Substitutions in a nanobody designed against glutamine amidotransferase Rv2859c

The target was glutamine amidotransferase Rv2859c from Peptoniphilus, possibly a single domain of it.

Target sequence: MKPIIGISVNSLRDISQNDVGQIGVEGQDWQLIAADYIRAVERNGGIPILIPNIKTIEDMRTVLDKIDGLLLSGGHDVNPRTYNERNSGKAGKFDNLRDHEEIFMTEYALEKDIPFLGICRGLQILNVTLGGSIHQDLPSAGFPAHSMSNSLRNEPSHELKVLEDTPLFDIFKREEIWTNSYHHQGINELGKGLKKAALSEEGLVEAVYLDDKKFALAVQWHPEMMYDDKEMNMIFEKFIDACK

Starting nanobody, numbered sequentially rather than by an antibody scheme: EVQLLESGGGLVQPGGSLRLSCAASGRTLSDYVLGWFRQAPGKGREFVATIRPFAITTYYGDSVKGRFTISRDNSKNTAYLQMNSLRAEDTAVYYCAASEYFPDDWSDDDEWQYWGQGTQVTVSS

Co-folded model of the target and the binder:
């Protein structure tokens, strides 16, 4: 029986029809995700289901009770209030409801030991949920830019060091990998219990995991976009296998 | 409908400690965000602390961070506020709050659904 994988979604408010391919009505709100997440789950043996914004905590828990694994997708910047910082003025757009709900989804998955995969924003939400912090703007913190559109989204643009004796090393079996990169924020202080799995050349944490869970891994890059890379797909394969 | 009742207030010397309790009835609190606010005479309600359903994540107002600890015991349907190193400026009526939704801004008292009647804390030499 294939596991059901809940995928978190973006919320876009007051959107022009031109921005959504001439569907809906002008100024309509949308909940949506990039199809790459759905395809990544499906091709790796999971049944994708989207978890929309849901008003009450009780109803959200009722939905979460029906999934076998949780995938947190990318999106808006995490509001610094969730990690006890003031807005520096350099962060992009926030989605406060999504922050609150994804922190709750993460808490649920950790408490129930439901396999967890976080991508980009999803890594940052995992970190914040466990008490960590985020560099609100990487250039302002003295790091190089990490939003790289030098190549196609499915092709790599920068190099990472994969740390030995981690679940990520079990996938790649080497210390040097190349990934895409589409983020201007990154992990500052690690949340409680998180362990590093990958670093950039300048030492920015690019992947984390928890070793006391069936599966809890999060990555700062976008493996879902790298649909033709066997090793990037193994990230999803291992995640989905843990849901069985 | 949840009903909240605070207890544990009283008179305490500066540097002392108190533990406030918030007992709930009518519904279980397990799927609620819980919080504490306080109101000093002549002032608006000030955010003190909030705790999420699984007790993993808590947030505190700047004036109490490091001194106060919010907790919850879902089996007793009760929230707690441990107040240490109390100061005269902590003198206020303390209110328990609960919400079945996540407040967009947890420090905004208008975003919380249910409130207790309050318990007085007086820090006086």
């Amino acid at each position: 029986m294939k596991p059901i994988i809940g995928i978190s979604v973006n919320s876009l408010r007051d959107i022009s029809q031109n921005d959504v391919g001439q569907i809906g009505v002008e100024g309509q709100d949308w909940q949506l995700i990039a199809a790459d997440y759905i395809r990544a789950v499906e091709r790796n043996g999971g049944i994708p289901i989207l978890i929309p914004n849901i008003k009450t905590i009780e109803d959200m828990r009722t939905v979460l009770d029906k999934i076998d694994g949780l995938l947190l997708s990318g999106g808006h910047d995490v509001n610094p209030r969730t990690y006890n910082e003031r807005n520096s003025g350099k962060a992009g757009k926030f989605d406060n409801l999504r922050d609150h709900e994804e922190i709750f989804m993460t808490e649920y998955a950790l408490e129930k030991d439901i396999p967890f995969l976080g991508i980009c924003r999803g890594l940052q939400i995992l970190n914040v949920t466990l008490g960590g912090s985020i560099h609100q703007d990487l250039p302002s913190a003295g790091f190089p830019a990490h939003s790289m559109s030098n190549s196609l989204r499915n092709e790599p643009s920068h190099e990472l060091k994969v740390l030995e004796d981690t679940p990520l090393f079990d996938i790649f079996k080497r210390e040097e990998i190349w990934t895409n990169s589409y983020h201007h924020q990154g992990i500052n202080e690690l949340g409680k219990g998180l362990k590093k799995a990958a670093l950039s050349e300048e030492g920015l944490v690019e992947a984390v995991y928890l070793d006391d869970k069936k599966f809890a891994l999060a990555v700062q890059w976008h493996p879902e976009m790298m649909y033709d890379d066997k090793e990037m797909n193994m990230i999803f394969e291992k995640f989905i296998d843990a849901c069985k | 409908e949840v009903q909240l009742l605070e207890s544990g207030g009283g008179l305490v010397q500066p540097g002392g400690s108190l533990r406030l309790s918030c007992a709930a009835s009518g519904r279980t609190l397990s799927d609620y965000v819980l919080g504490w606010f306080r109101q000093a005479p002549g002032k608006g309600r000030e955010f003190v602390a909030t705790i999420r359903p699984f007790a993993i994540t808590t947030y505190y107002g700047d004036s109490v961070k490091g001194r106060f600890t919010i907790s919850r015991d879902n089996s007793k349907n009760t929230a707690y506020l441990q107040m240490n190193s109390l100061r005269a400026e902590d003198t206020a009526v303390y209110y328990c709050a609960a919400s079945e939704y996540f407040p967009d801004d947890w420090s905004d008292d208008d975003e919380w659904q249910y409130w207790g009647q309050g318990t007085q804390v007086t820090v006086s030499s």

All structures and binding effects described here came from computation, and none was measured.

Step 1. The starting binder received F54G and W106Y. F54, in CDR2, had rested against a target helix at F104, E107, Y108 and E111, while W106, in CDR3, had touched target R81, T82 and H100. Where these substitutions were made, predicted affinity slipped. G54 only grazed E107, and Y106 kept R81 and H100 but not T82. Reduced aromatic coverage was a plausible cause, though the cost could not be divided between the sites. Neither was kept.

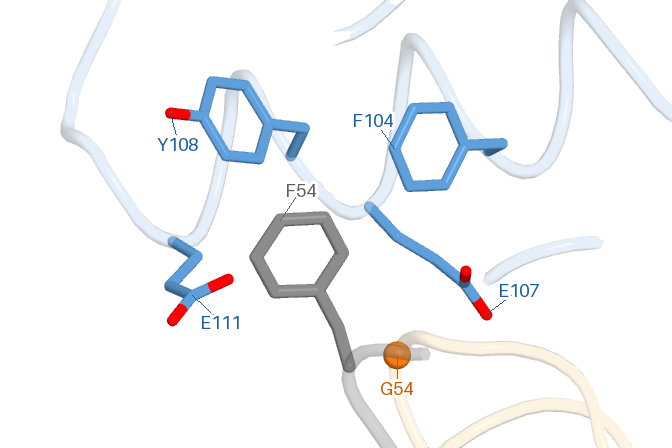
F54G beside target F104, E107, Y108 and E111, with the old side chain gray, the new one orange and target residues blue. Only one of the repeated predictions is pictured each time, with dashes for its possible hydrogen bonds; only those that persist from model to model count as bonds in the text.

Step 2. D31T was combined with F102I. In CDR1, D31 had formed a salt bridge with target R61 and touched I57 and E58. In CDR3, F102 had nestled among target I57, H100, E101 and F104. The takeaway was that predicted binding deteriorated sharply. No reliable bound arrangement emerged, so the new contacts were unknown. Losing the charge pair, the ring or both could have been responsible, and the pair was discarded.

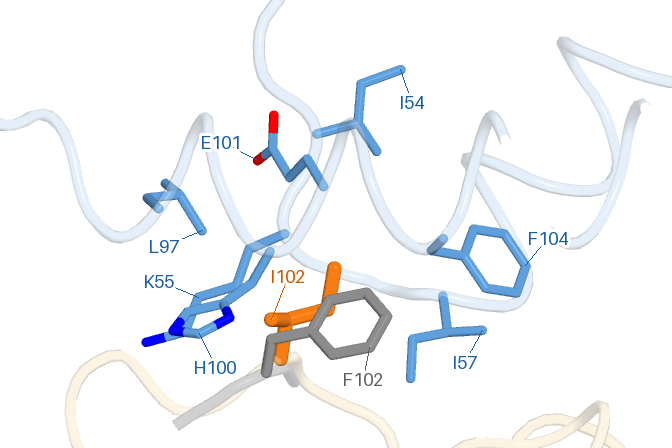
F102I with target residues including I57, H100, E101 and F104.

Step 3. P53L replaced a CDR2 proline that lay against target I57 and F104. The variant was computed to be detrimental and was dropped. Leucine reached the same residues, but neighboring binder R52 lost its salt bridge to E107 and its hydrogen bond to the H100 backbone. Proline's compact, rigid ring probably held the loop in a shape that supported those bonds.

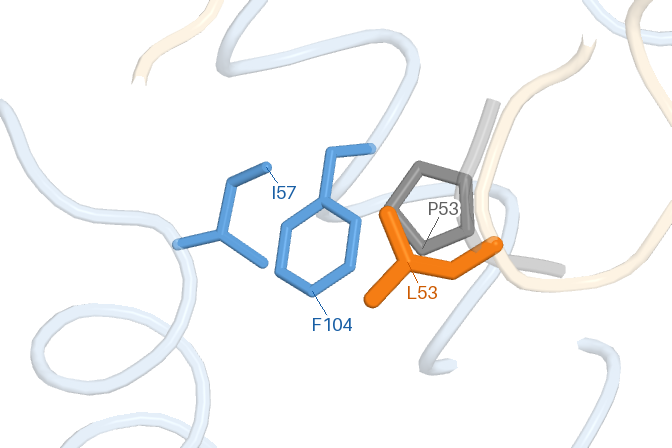
P53L with target I57 and F104.

Step 4. Y101D altered a CDR3 tyrosine that touched target loop residues K55 and T56. After this substitution, the binder was predicted to bind about as before. Aspartate stayed against K55 and hydrogen-bonded to T56, and binder F102 gained a backbone hydrogen bond with K55. Polar contacts apparently made up for the ring, but the starting sequence remained the working design.

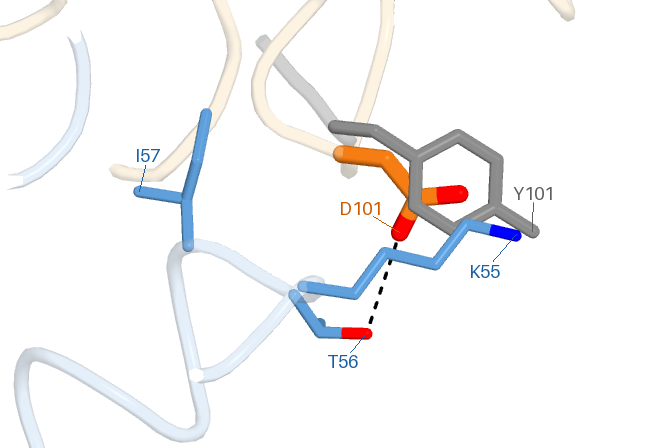
Y101D with target K55, T56 and I57.

Step 5. T57L and E100A were made together. Binder T57, in CDR2, had hydrogen-bonded to target E107 and the T129 backbone. Binder E100, in CDR3, had touched target T56 and shared a backbone hydrogen bond with I57. The model suggested that the pair left affinity higher than before. L57 exchanged its polar bonds for contact with target I103 and T129, while A100 kept the backbone bond, which needs no particular side chain. Added nonpolar burial or removal of a charge may have helped. Both entered the working design.

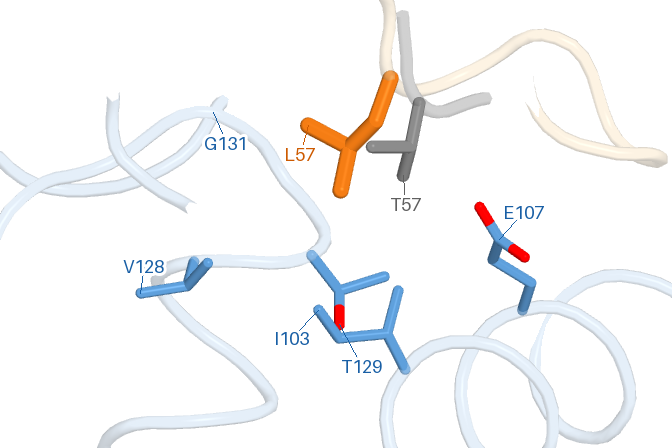
T57L with target I103, E107, V128, T129 and G131.

Step 6. I56R accompanied F102A. Binder I56, in CDR2, had leaned on target E107, and F102 had filled the space among I57, H100, E101 and F104. Where both were made, modelled affinity fell steeply. R56 still touched E107, but A102 reached only H100, and binder D31 lost some contact with I57 and R61. The vacated ring site was the likelier cause, although it was not tested alone. The pair was set aside.

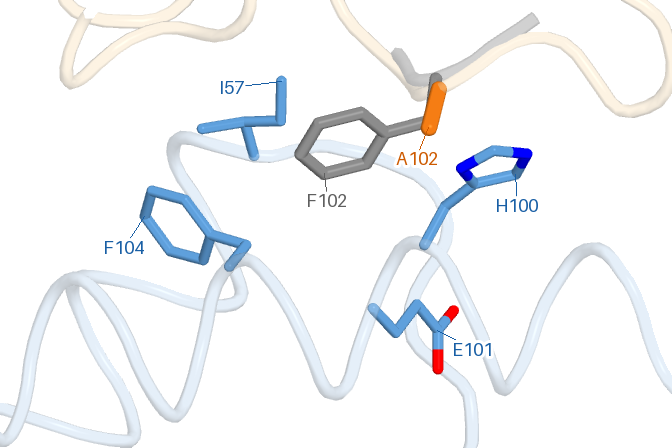
F102A with target I57, H100, E101 and F104.

Step 7. S30R lengthened a CDR1 residue that had made no consistent contact with the target. The takeaway was that predicted binding improved. R30 lay against target R61, despite their shared positive charge. Arginines can stack, and the added contact may have outweighed the repulsion, perhaps with help from the acidic binder D31 next door. R30 joined the working design.

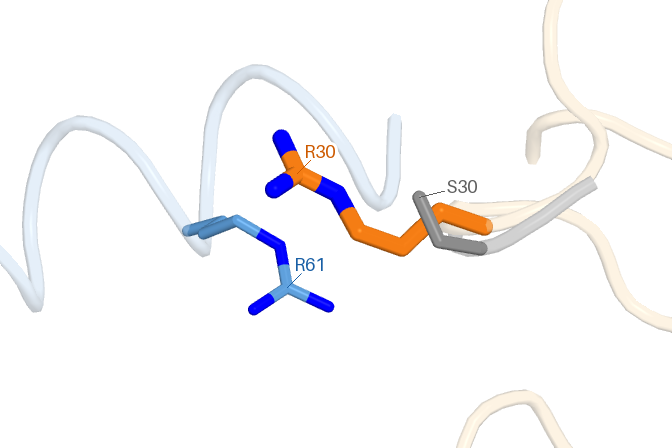
S30R with target R61.

Step 8. Y59R was paired with F102W. In CDR2, Y59 had touched target T82 and hydrogen-bonded to its backbone, while F102 contacted I57, H100, E101 and F104. The computed verdict was strongly detrimental. R59 instead hydrogen-bonded to target N84 and the R81 backbone, and W102 gained L97 but lost E101. The new contacts did not obviously explain so large a loss, though the bulkier ring may have fitted poorly. Neither was retained.

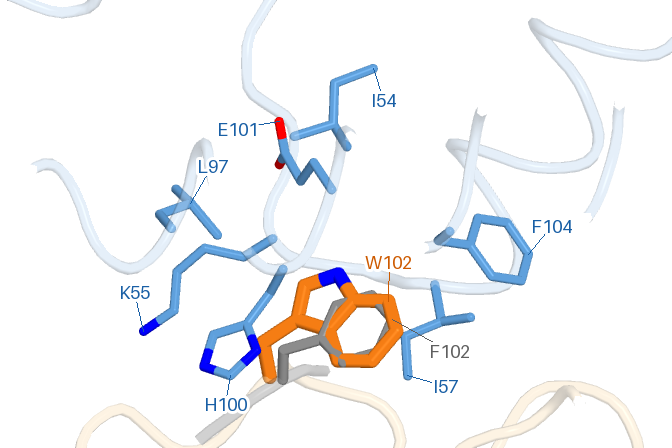
F102W with target residues including I57, L97, H100, E101 and F104.

Step 9. D31Y and A100I enlarged two binder residues. D31 had touched target I57 and E58 and paired with R61, and A100 had bonded to I57 through its backbone. After these substitutions, the binder was expected to bind much more loosely. I100 kept its bond, but Y31 gave up the salt bridge and shifted toward target F104, Y108 and E111. Binder R30 also left R61 for E111. This rearrangement of CDR1 was a possible cause, though I100 could not be cleared. Both were rejected.

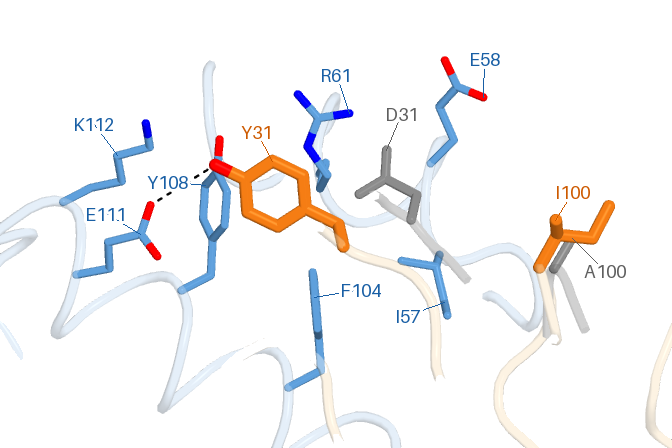
D31Y and A100I with target residues including I57, E58, R61, F104, Y108 and E111.

Step 10. F54G was made alone, removing the ring that covered target F104, E107, Y108 and E111. The model suggested that this left affinity lower than before. Glycine retained only marginal contact with E107. The isolated substitution indicated that the phenylalanine mattered in its own right, probably by burying the helix's aromatic surface, and F54 stayed.

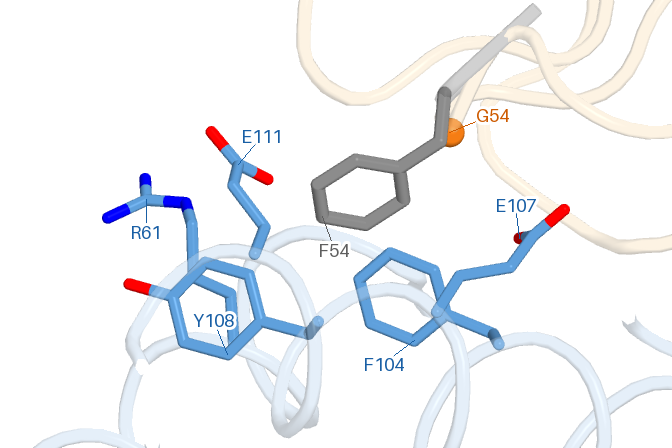
F54G with target R61, F104, E107, Y108 and E111.

Step 11. I56R was combined with P103L. Binder I56 had touched target E107, and P103, in CDR3, had hydrogen-bonded to H100 through its backbone. Where this pair was introduced, predicted affinity climbed. R56 extended across E107, T129 and L130. L103 kept the backbone bond, and neighboring F102 gained one with target K55. Arginine's reach or a more relaxed CDR3 could have accounted for the gain, which also pointed to F102A as the main liability in step 6. Both were carried into the working design.

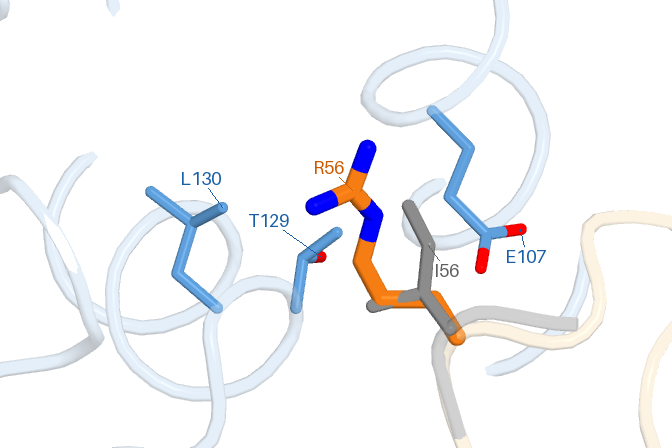
I56R with target E107, T129 and L130.

Step 12. W106M replaced the tryptophan lying against target R81 and H100. The takeaway was that modelled binding deteriorated greatly. Methionine merely brushed H100, binder D105 lost its salt bridge to R81, and binder Y59 lost its hydrogen bond to T82. The broad ring, well suited to stacking with arginine and histidine, probably organized this whole patch. W106 was retained.

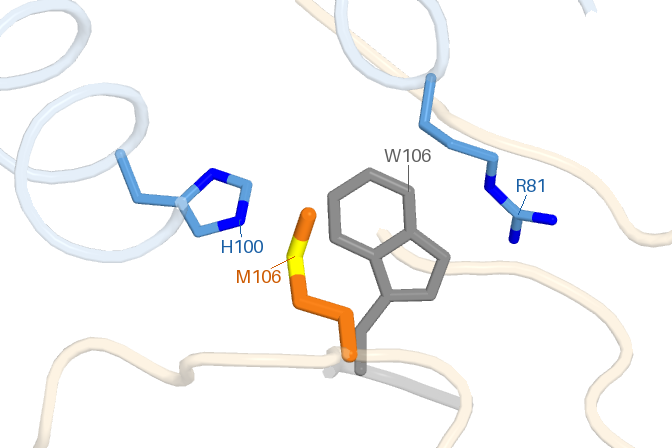
W106M with target R81 and H100.

Step 13. R30G and W106Y altered the binder's contact with target R61 and its ring against R81 and H100, respectively. The variant was predicted to be detrimental. G30 had no lasting partner. Y106 kept both of its neighbors, but binder L103 lost its backbone bond to H100. Given step 7, removing R30 could have sufficed, so the effect of tyrosine remained uncertain. Neither was adopted.

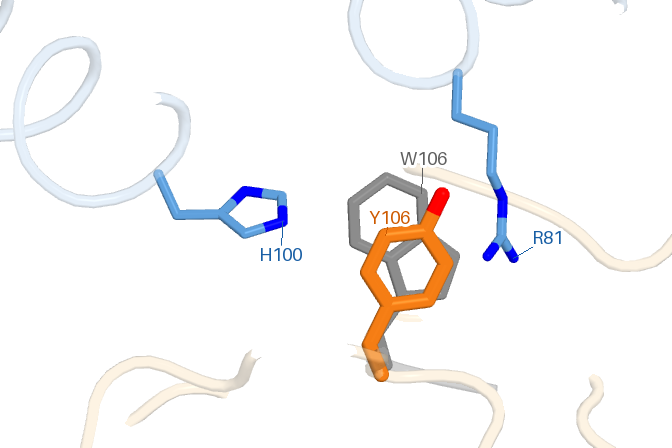
W106Y with target R81 and H100.

Step 14. R52N and R56S removed two CDR2 arginines. R52 had formed a salt bridge with target E107, bonded to the H100 backbone and touched I103, while R56 had spanned E107, T129 and L130. After both substitutions, the binder was expected to bind much as before. N52 scarcely reached I103, and S56 hydrogen-bonded to E107. That bond may have offered some compensation, but the contacts did not fully explain the tolerance. The working design was unchanged.

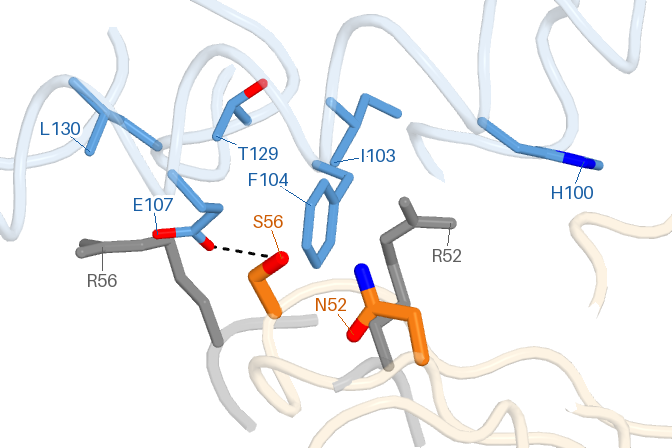
R52N and R56S with target H100, I103, F104, E107, T129 and L130.

Step 15. R56S was paired with W106M, replacing the binder side chains that covered target E107, T129 and L130 and target R81 and H100, respectively. The model suggested that this left affinity far lower than before. S56 again bonded to E107, while M106 touched H100 but not R81. Since W106M alone had been similarly costly, it probably dominated. The pair was discarded.

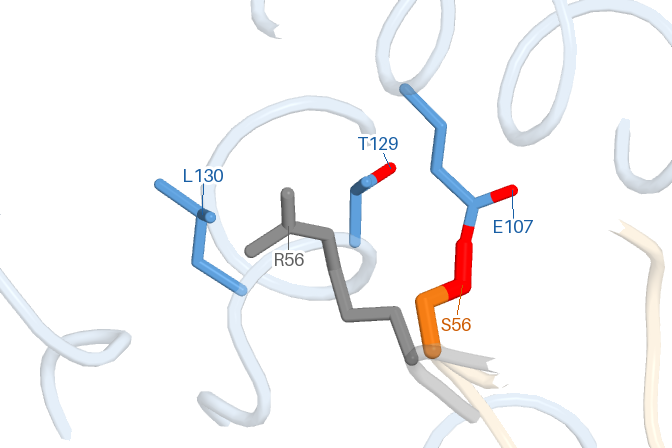
R56S with target E107, T129 and L130.

Step 16. A55G trimmed a CDR2 residue with no regular target contact. Where it was made, predicted affinity was essentially preserved. Glycine likewise found no partner, and nearby binder R56 and L57 shed some contacts without evident cost. The methyl group seemed to contribute little, and the working design kept A55.

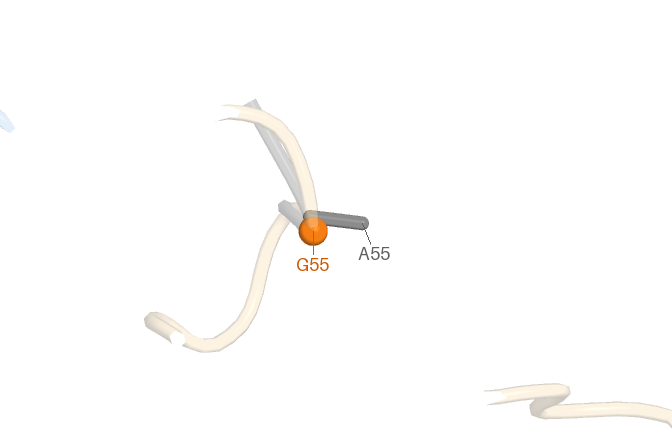
A55G, with no target residue near enough to be drawn.

Step 17. W106E put an acid in place of the ring against target R81 and H100. The takeaway was that predicted binding deteriorated. Glutamate touched H100 but formed no salt bridge with R81, and binder Y59 again lost its bond to T82. Opposite charge apparently could not replace the ring, although the contacts did not show why glutamate cost less than methionine. It was not kept.

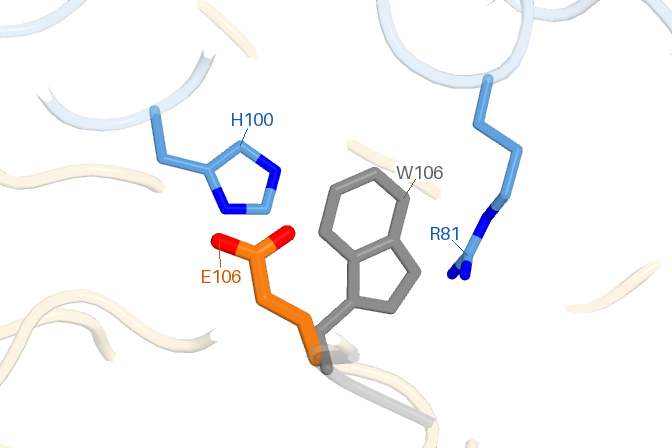
W106E with target R81 and H100.

The best design was the one from step 11, carrying S30R, I56R, T57L, E100A and P103L. It was predicted to bind far better than the starting nanobody, and its interface was modelled with confidence.

Final sequence: EVQLLESGGGLVQPGGSLRLSCAASGRTLRDYVLGWFRQAPGKGREFVATIRPFARLTYYGDSVKGRFTISRDNSKNTAYLQMNSLRAEDTAVYYCAASAYFLDDWSDDDEWQYWGQGTQVTVSS

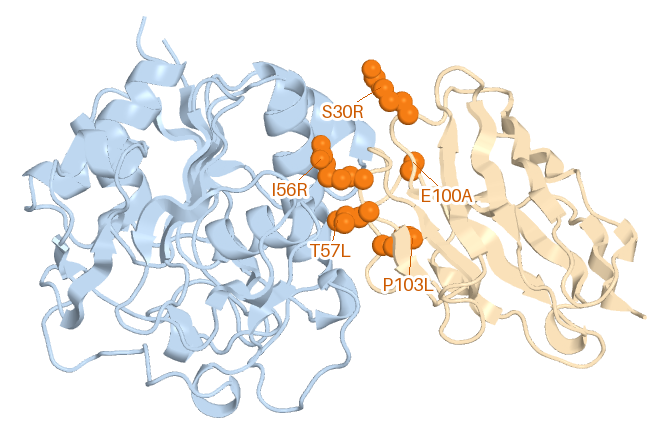
The whole final complex, with the target pale blue, the binder pale orange and side chains that differ from the start as orange spheres.

Overall, the predictions favored aromatic side chains at three binder positions: F54 over target F104 and Y108, W106 against R81 and H100, and F102 among I57, H100 and F104. Single substitutions supported the first two. Every replacement of F102 fared very badly, but each came with a second change. The predictions also favored proline at 53, arginine at 30 against target R61 and, less certainly, aspartate at 31 to pair with that same residue.

Leucine at 57 and arginine at 56 appeared to suit the target surface around I103, T129 and L130, although their gains were shared with A100 and L103, respectively. Binder positions 55 and 101 tolerated the changes tried, as did 52 and 56 when changed together. The changes the predictions advised against were stripping the ring from 54, placing a nonaromatic residue at 106, putting leucine at 53, and probably shrinking or enlarging F102 or giving up the charge at 31.